# Tuning a minibinder against a MarR family regulator

The target is a bacterial MarR family transcriptional regulator: MTKITKKEISETLVQNEKKWTKELMAAGWTVIPSIILEKQSALGLTPTDVNVLLQLAKHWWYQDQPPRPSKKAIADCMGVSPSTVQRSIARLAEASFIIRKERFNSAGGQTANSYHFDGLIEAAKPFAVEHVEEMEEHKKRVAETRRRKRPAKKK

The starting design is a 72-residue minibinder: QSPLERAMEQLQGRYGPFERDMAEQREEAAGQSGEAVAEADEYAAGNRAHFAEDFRILGELIEEEREERARQ

Computed backbone of the complex, before any changes:
Amino acid sequence: MTKITKKEISETLVQNEKKWTKELMAAGWTVIPSIILEKQSALGLTPTDVNVLLQLAKHWWYQDQPPRPSKKAIADCMGVSPSTVQRSIARLAEASFIIRKERFNSAGGQTANSYHFDGLIEAAKPFAVEHVEEMEEHKKRVAETRRRKRPAKKK
Amino acid sequence: QSPLERAMEQLQGRYGPFERDMAEQREEAAGQSGEAVAEADEYAAGNRAHFAEDFRILGELIEEEREERARQ
Repeated sequence: MTKITKKEISETLVQNEKKWTKELMAAGWTVIPSIILEKQSALGLTPTDVNVLLQLAKHWWYQDQPPRPSKKAIADCMGVSPSTVQRSIARLAEASFIIRKERFNSAGGQTANSYHFDGLIEAAKPFAVEHVEEMEEHKKRVAETRRRKRPAKKK
Repeated sequence: QSPLERAMEQLQGRYGPFERDMAEQREEAAGQSGEAVAEADEYAAGNRAHFAEDFRILGELIEEEREERARQ
């Protein structure tokens, strides 16, 4: 919230409430960059992988606090078996899109894994940069073409 | 109700599901060990500190808005 202005907060929140109603927004919401959804095929993500990533992102509230939901909790939300979720997480880790960090207590027992998105973020960045550059160039071409095609004012 | 006050309501709405998730993680940890419970509590505390800071910042913005309006 440091350099984000009152105007940006106001416009985004009001519009989201108009789209989804106050009741749904009050129940909480999840943020994911649109480029991940748009480029999911190019990233090699299956529909199941995308759903698992969304479930993980739902539990990621602050940058320095990686999500730690259980596979059972994810599977229950998705309506699938925990082994379906485990296979998806394994694929994502093999692709280096996420990192599972196992944690152990002093008794040697394993505790919940945390999931780090650094690899997915780095893989998606080039697509995001390209997308922004392409949109800027397109806007310039459209504005230039519109100027040249408009009738000239004659006095 | 101002857009900042609505933003506060939405932050409160994110906090509810967060606390439910932390309670579920703590219950699972209790089935494992006391050390697992301590780790779950530490994770929850880290997130709570962030929520508290965001609540504080948003509360200050709301108060600033009210003071500015009172001056007009």

Two binder helices lie across the site. The first meets the target's helical stretch from Lys6 to Ala27, along with Trp29, His59 and Trp61. The second follows the target loop from Trp61 to Arg68 and reaches another spanning Arg103 to Thr111.

All structures and binding outcomes here are computed, not measured. Each candidate is built from and compared with the template, the best design so far.

## 1. Q1D and E35R

Binder Gln1 grazes target Lys22, while Glu35, in the second helix, hydrogen-bonds to target Ser106 and Ala107. Do Q1D and E35R leave predicted affinity intact?

Yes, it is about the same, and the template stays. Neither new residue keeps a consistent hold on the target, which suggests the old contacts contribute little.

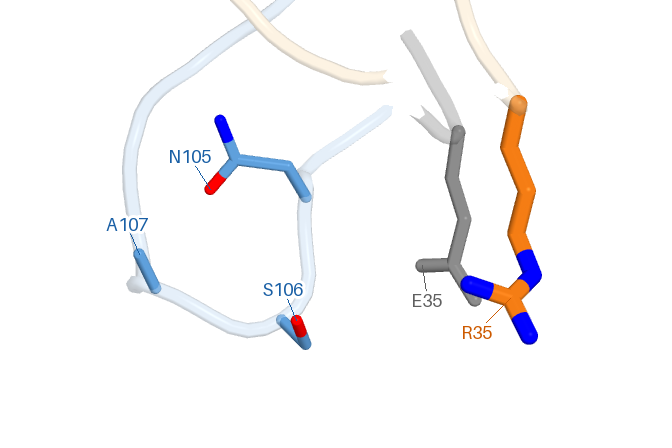
E35R beside target Asn105, Ser106 and Ala107, with the old side chain gray, the new one orange and target residues blue. The close-ups each come from a single predicted structure, whose polar contacts are dashed; a bond that most other predictions lack is treated as absent in the text.

## 2. R14F and Y43E

Binder Arg14 rests against target Trp29. Binder Tyr43 lies along target Gln65 and Arg68 and hydrogen-bonds to the Pro66 backbone. Hypothetically, would R14F with Y43E make predicted binding worse or better?

Far worse. The candidate has no reliable modelled placement, so its contacts are unknown. Removing a charge over a tryptophan or replacing a ring with an acid could each be responsible.

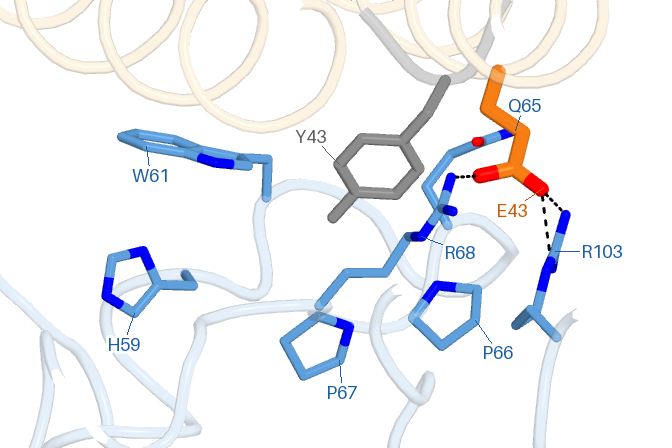
Y43E near target Gln65, Pro66 and Arg68.

## 3. P17N

Pro17, in the binder's first helix, only brushes target Ala27. Does P17N make a better predicted binder?

Yes, it does, and this candidate becomes the template. Asn17 hydrogen-bonds to the backbone of target Ala27, and binder Asp21 gains contact with target Trp61. The new bond probably helps, as may removing a proline from a helix.

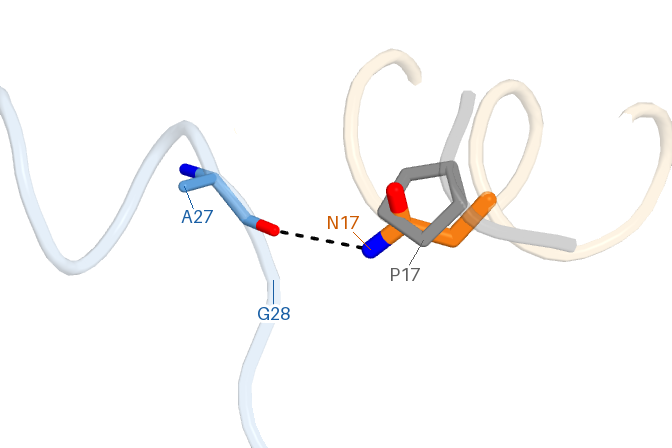
P17N beside target Ala27 and Gly28.

## 4. Q10M and N47Q

Binder Gln10 touches target Leu13 and Met25 and hydrogen-bonds to Glu17 and Trp29. Binder Asn47 meets target Gln65. Suppose you need predicted binding at least as good as the template's: does Q10M with N47Q clear that bar?

No, it falls far short. Met10 contacts target Leu13, Glu17 and Met25 without the hydrogen bonds, while Gln47 still meets Gln65. The lost bonds or the longer side chain at 47 might matter, but the pairing cannot separate them.

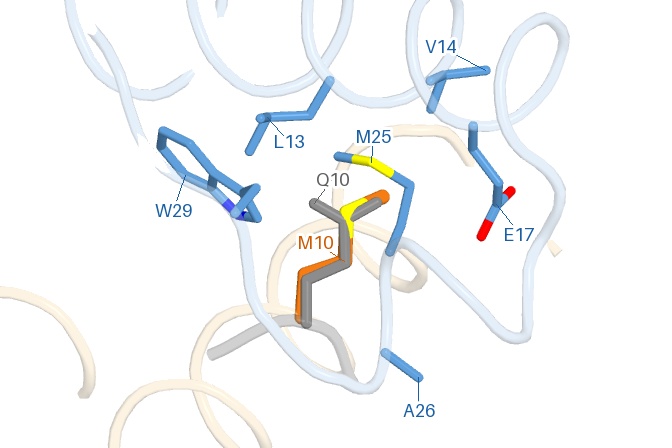
Q10M among target Leu13, Glu17, Met25 and Trp29.

## 5. Y43F and D54Y

Binder Tyr43 hydrogen-bonds to the backbone of target Pro66, and binder Asp54 to target Tyr62. Could Y43F and D54Y cost the binder some of its predicted grip?

Yes, the modelled grip loosens sharply, and no dependable bound arrangement emerges. Phenylalanine lacks the hydroxyl, and a tyrosine at 54 may crowd target Tyr62. Neither change can be blamed alone.

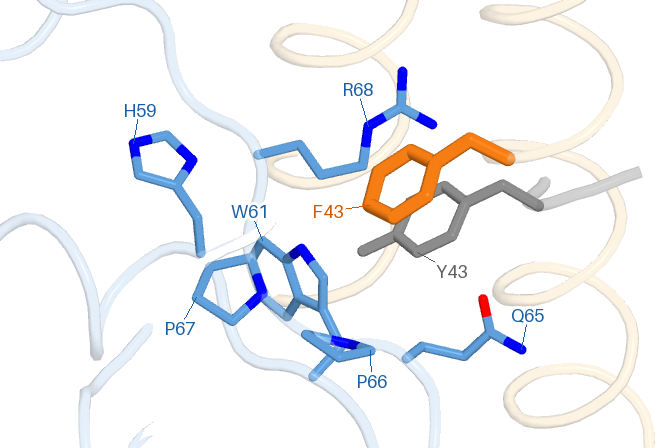
Y43F near target Gln65, Pro66 and Arg68.

## 6. Q10F and E35N

Binder Gln10 hydrogen-bonds to target Glu17 and Trp29, and binder Glu35 to target Ser106. Does predicted affinity survive Q10F and E35N?

Yes, it is essentially intact, and the template is kept. Phe10 lies against target Leu13, Glu17 and Met25, while Asn35 makes no lasting contact. The ring may compensate for glutamine's bonds, so their loss alone is a doubtful explanation for candidate 4.

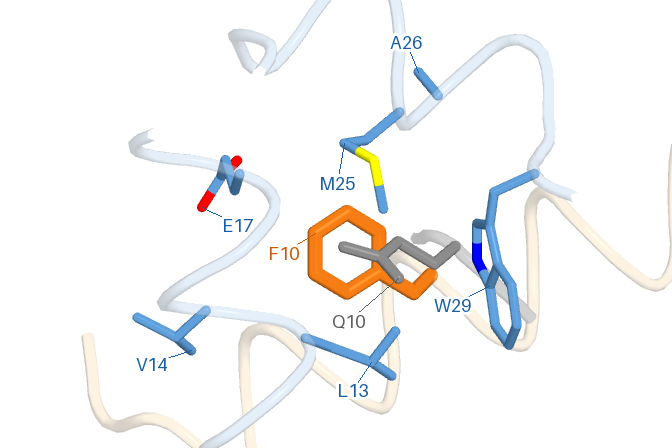
Q10F among target Leu13, Glu17, Met25 and Trp29.

## 7. Q10K

Besides forming hydrogen bonds, binder Gln10 nestles against target Leu13 and Met25. Would Q10K be better or worse for predicted binding?

Worse. Lys10 forms a salt bridge with target Glu17 and touches Met25 and Ala26, but gives up Leu13 and Trp29. Binder Arg6 also loses some contact with target Glu17 and Lys22. A positive charge may sit poorly in this partly nonpolar spot next to Arg6.

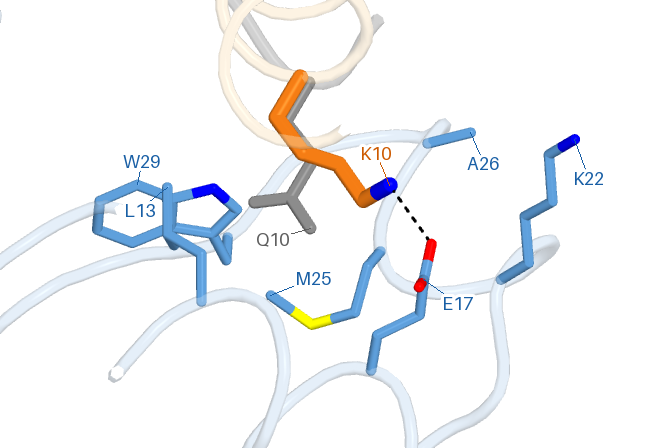
Q10K near target Glu17, Met25 and Ala26.

## 8. L61A

Leu61, late in the binder's second helix, touches target Met1 and Lys6. Does L61A improve predicted binding?

No, it is about the same, so leucine stays. Ala61 only skims target Lys6, suggesting that bulk at this edge of the interface adds little.

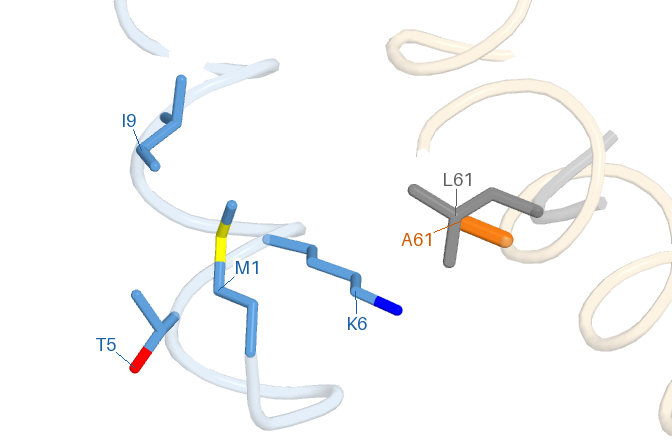
L61A near target Met1 and Lys6.

## 9. E35V

Binder Glu35 hydrogen-bonds to both the side chain and backbone of target Ser106. Does E35V meet the template's standard of predicted binding?

Yes, it roughly matches it, without replacing it. Val35 touches target Asn105 and makes no hydrogen bonds. Those bonds are probably worth little because water can satisfy an exposed loop equally well.

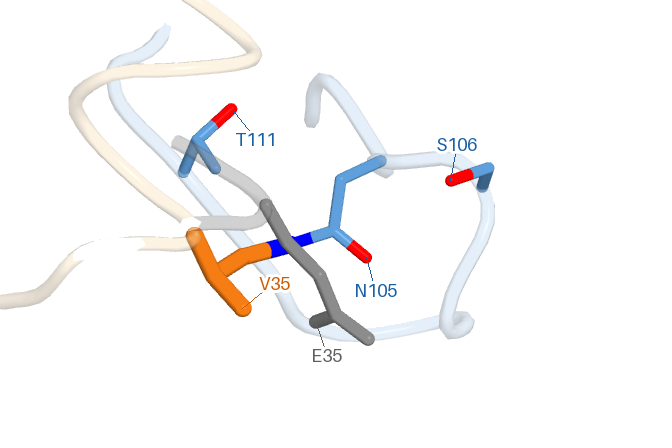
E35V near target Asn105 and Ser106.

## 10. Y43L

Binder Tyr43 covers target Gln65 and Arg68 and bonds to the Pro66 backbone. Could Y43L weaken the predicted grip?

No, it stays much as before, as does the template. Leu43 keeps both side-chain contacts without the hydrogen bond, so nonpolar bulk seems sufficient. That casts suspicion on D54Y in candidate 5, though it is never tested alone.

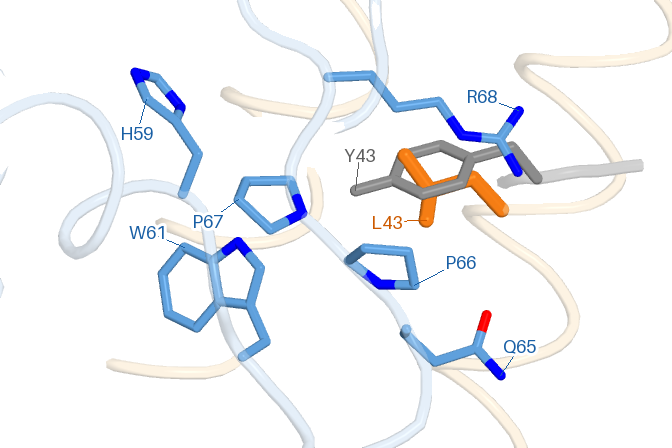
Y43L near target Gln65, Pro66 and Arg68.

## 11. F18Y

Phe18, in the binder's first helix, sits against target Trp61. Does F18Y leave predicted affinity intact?

No, it drops. Tyr18 still meets Trp61, while binder Tyr43 loses contact with target Gln65. The contacts give no clear cause, but the added hydroxyl may be shielded from water without finding a partner.

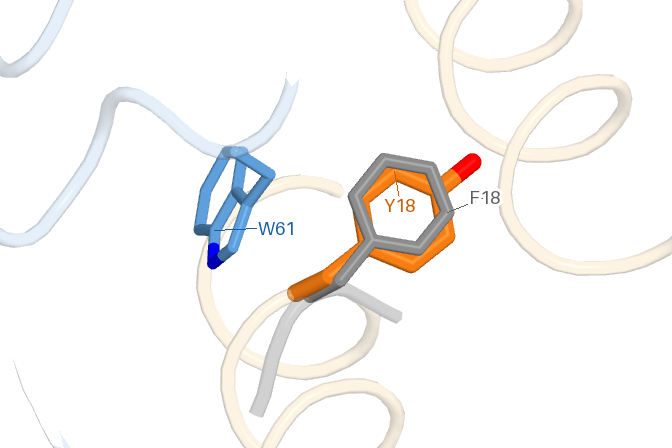
F18Y beside target Trp61.

## 12. D21S

Binder Asp21 hydrogen-bonds to target His59 and touches Trp61. Hypothetically, would D21S make predicted binding worse or better?

Better, and this candidate is the new template. Ser21 keeps both interactions, and binder Leu4, Arg6 and Ala7 gain contacts with target Lys7, Val14 and Ser10, respectively. A small, neutral side chain probably keeps the bond without the cost of partly burying a charge.

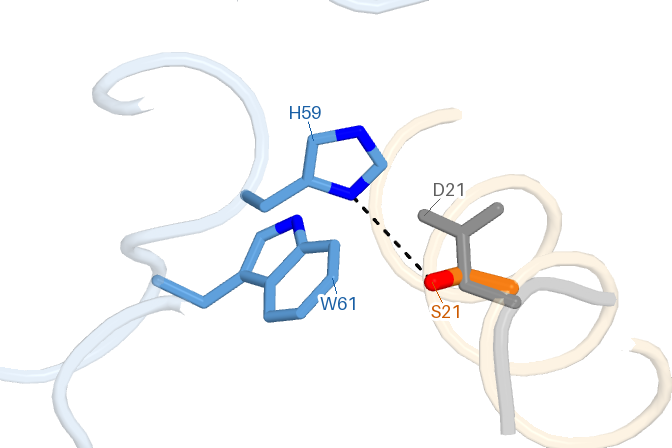
D21S beside target His59 and Trp61.

## 13. E35D

Binder Glu35 now touches target Asn105 and hydrogen-bonds to Ser106 and the Ala107 backbone. Does E35D make a stronger predicted binder?

No, it is little different and is not carried forward. The shorter acid keeps target Asn105 and Ser106 but loses Ala107, apparently another dispensable bond.

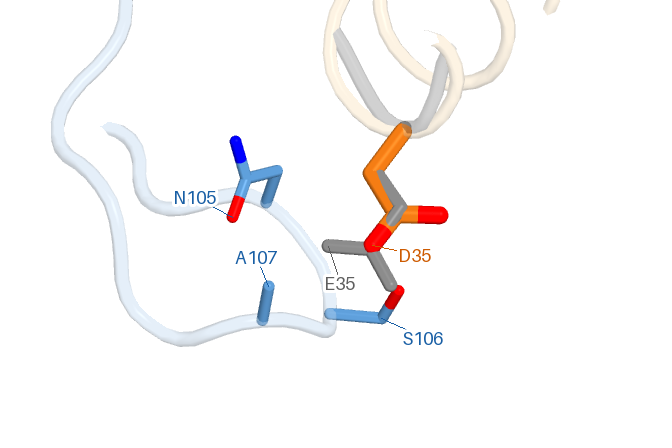
E35D near target Asn105, Ser106 and Ala107.

## 14. S21M

Binder Ser21 bonds to target His59 and lies beside Trp61. If you need to equal the template's predicted binding, does S21M clear the bar?

No, it misses by a wide margin. Met21 touches both residues but loses the hydrogen bond, and the first-helix contacts gained with serine disappear. Its bulk may push the helix out of position.

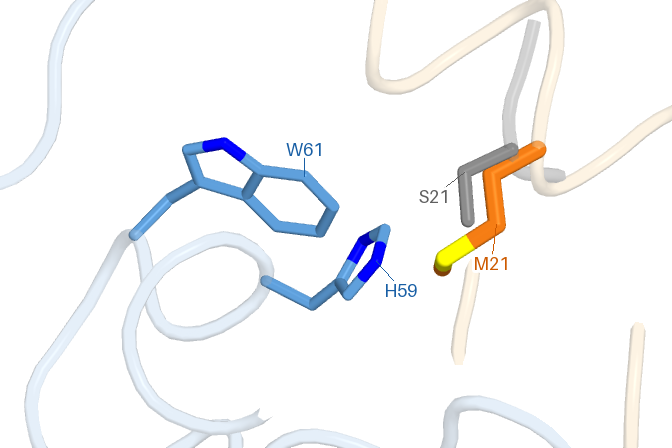
S21M beside target His59 and Trp61.

## 15. N47L

Asn47, midway along the binder's second helix, touches target Gln65. Could N47L cost some predicted grip?

Yes, the modelled grip loosens. Leu47 reaches target Trp61 and Tyr62 as well as Gln65, but binder Tyr43 loses Gln65 and binder Leu4 loses target Lys7. Extra bulk may disturb the fit despite the added contacts, which would also be consistent with N47Q in candidate 4.

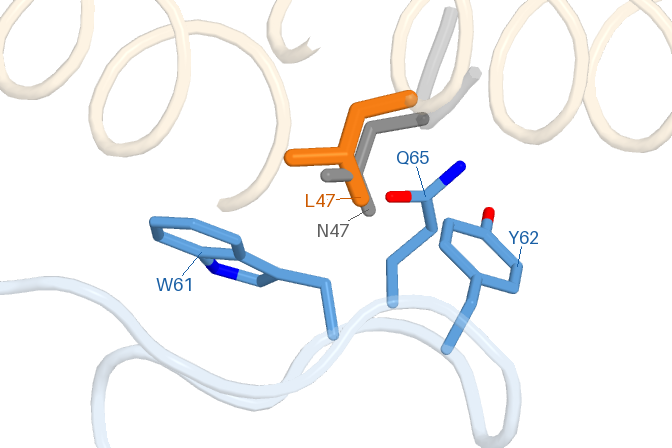
N47L near target Trp61, Tyr62 and Gln65.

## 16. R6T and Q25M

Binder Arg6 touches target Val14 and forms a salt bridge with Glu17, while binder Gln25 lies against target Arg68. Do R6T and Q25M preserve predicted affinity?

It actually increases, making this candidate the template. Binder Thr6 keeps Val14 but gives up the salt bridge, and binder Met25 keeps Arg68. Target Lys22 gains a hydrogen bond from binder Gln1 and a salt bridge from Glu9, although Glu9 also nears the like-charged target Glu17. Removing arginine may free that corner, or methionine may suit the stem of Arg68; the credit cannot be divided.

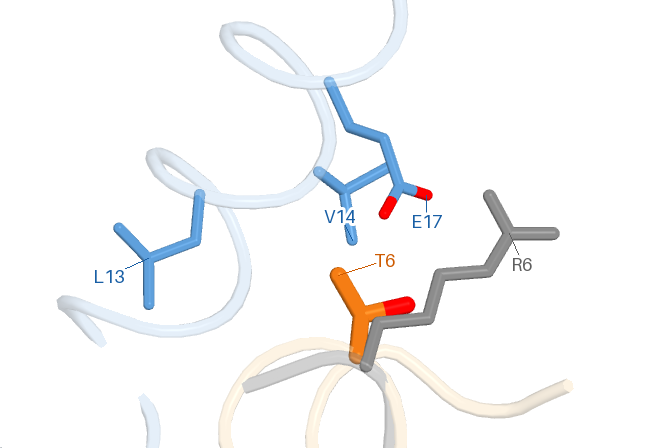
R6T near target Leu13, Val14 and Glu17.

## 17. E35D

In this template, binder Glu35 hydrogen-bonds to target Asn105 and Ser106. Would E35D make predicted binding worse or better here?

Neither, so glutamate stays. Asp35 keeps only the Ser106 bond, and binder Glu39 gains contact with target Arg103. The loop again seems indifferent to this side chain.

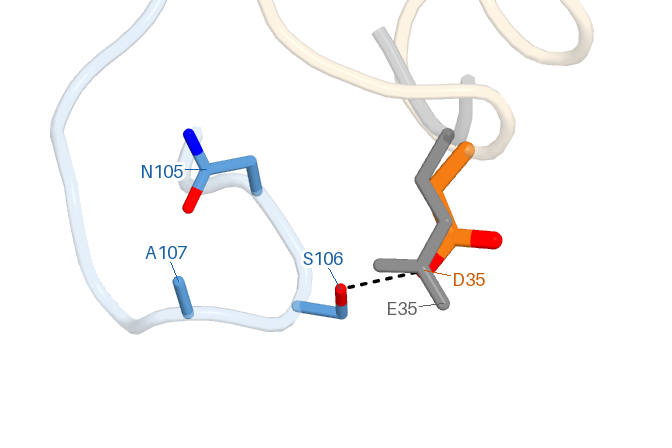
E35D beside target Asn105, Ser106 and Ala107.

## What this target wants

The best design is candidate 16, which carries R6T, P17N, D21S and Q25M and is predicted to bind far better than the start: QSPLETAMEQLQGRYGNFERSMAEMREEAAGQSGEAVAEADEYAAGNRAHFAEDFRILGELIEEEREERARQ

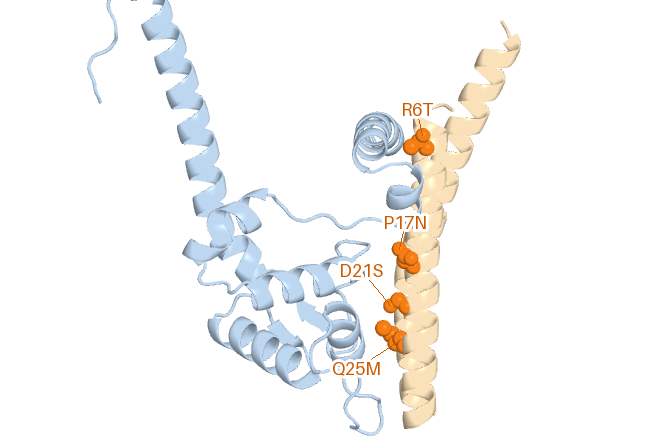
The final complex, with the target pale blue, the binder pale orange and side chains that differ from the start as orange spheres.

The modelled interface centers on target Trp61, surrounded by binder Phe18, Ser21, Met22 and Phe51. The predictions favor phenylalanine over tyrosine at 18, a small, neutral hydrogen-bonding residue at 21 for target His59, and asparagine at 17 for the Ala27 backbone. Thr6 and Met25 are favored as a pair.

Along the target's Gln65 loop, the predictions favor keeping Asn47 and accept tyrosine or leucine at 43. Binder Arg14 against target Trp29 and Asp54 against Tyr62 seem prudent to keep, though each is changed only in a pair. Gln10 suits its partly polar surroundings, and phenylalanine appears tolerable there. Binder position 35 accepts varied side chains, and 61 accepts alanine.

The predictions disfavor lysine at 10, a long side chain such as methionine at 21, and leucine at 47. Each gains a contact or salt bridge yet lowers predicted binding, so fit appears to matter more than added contact.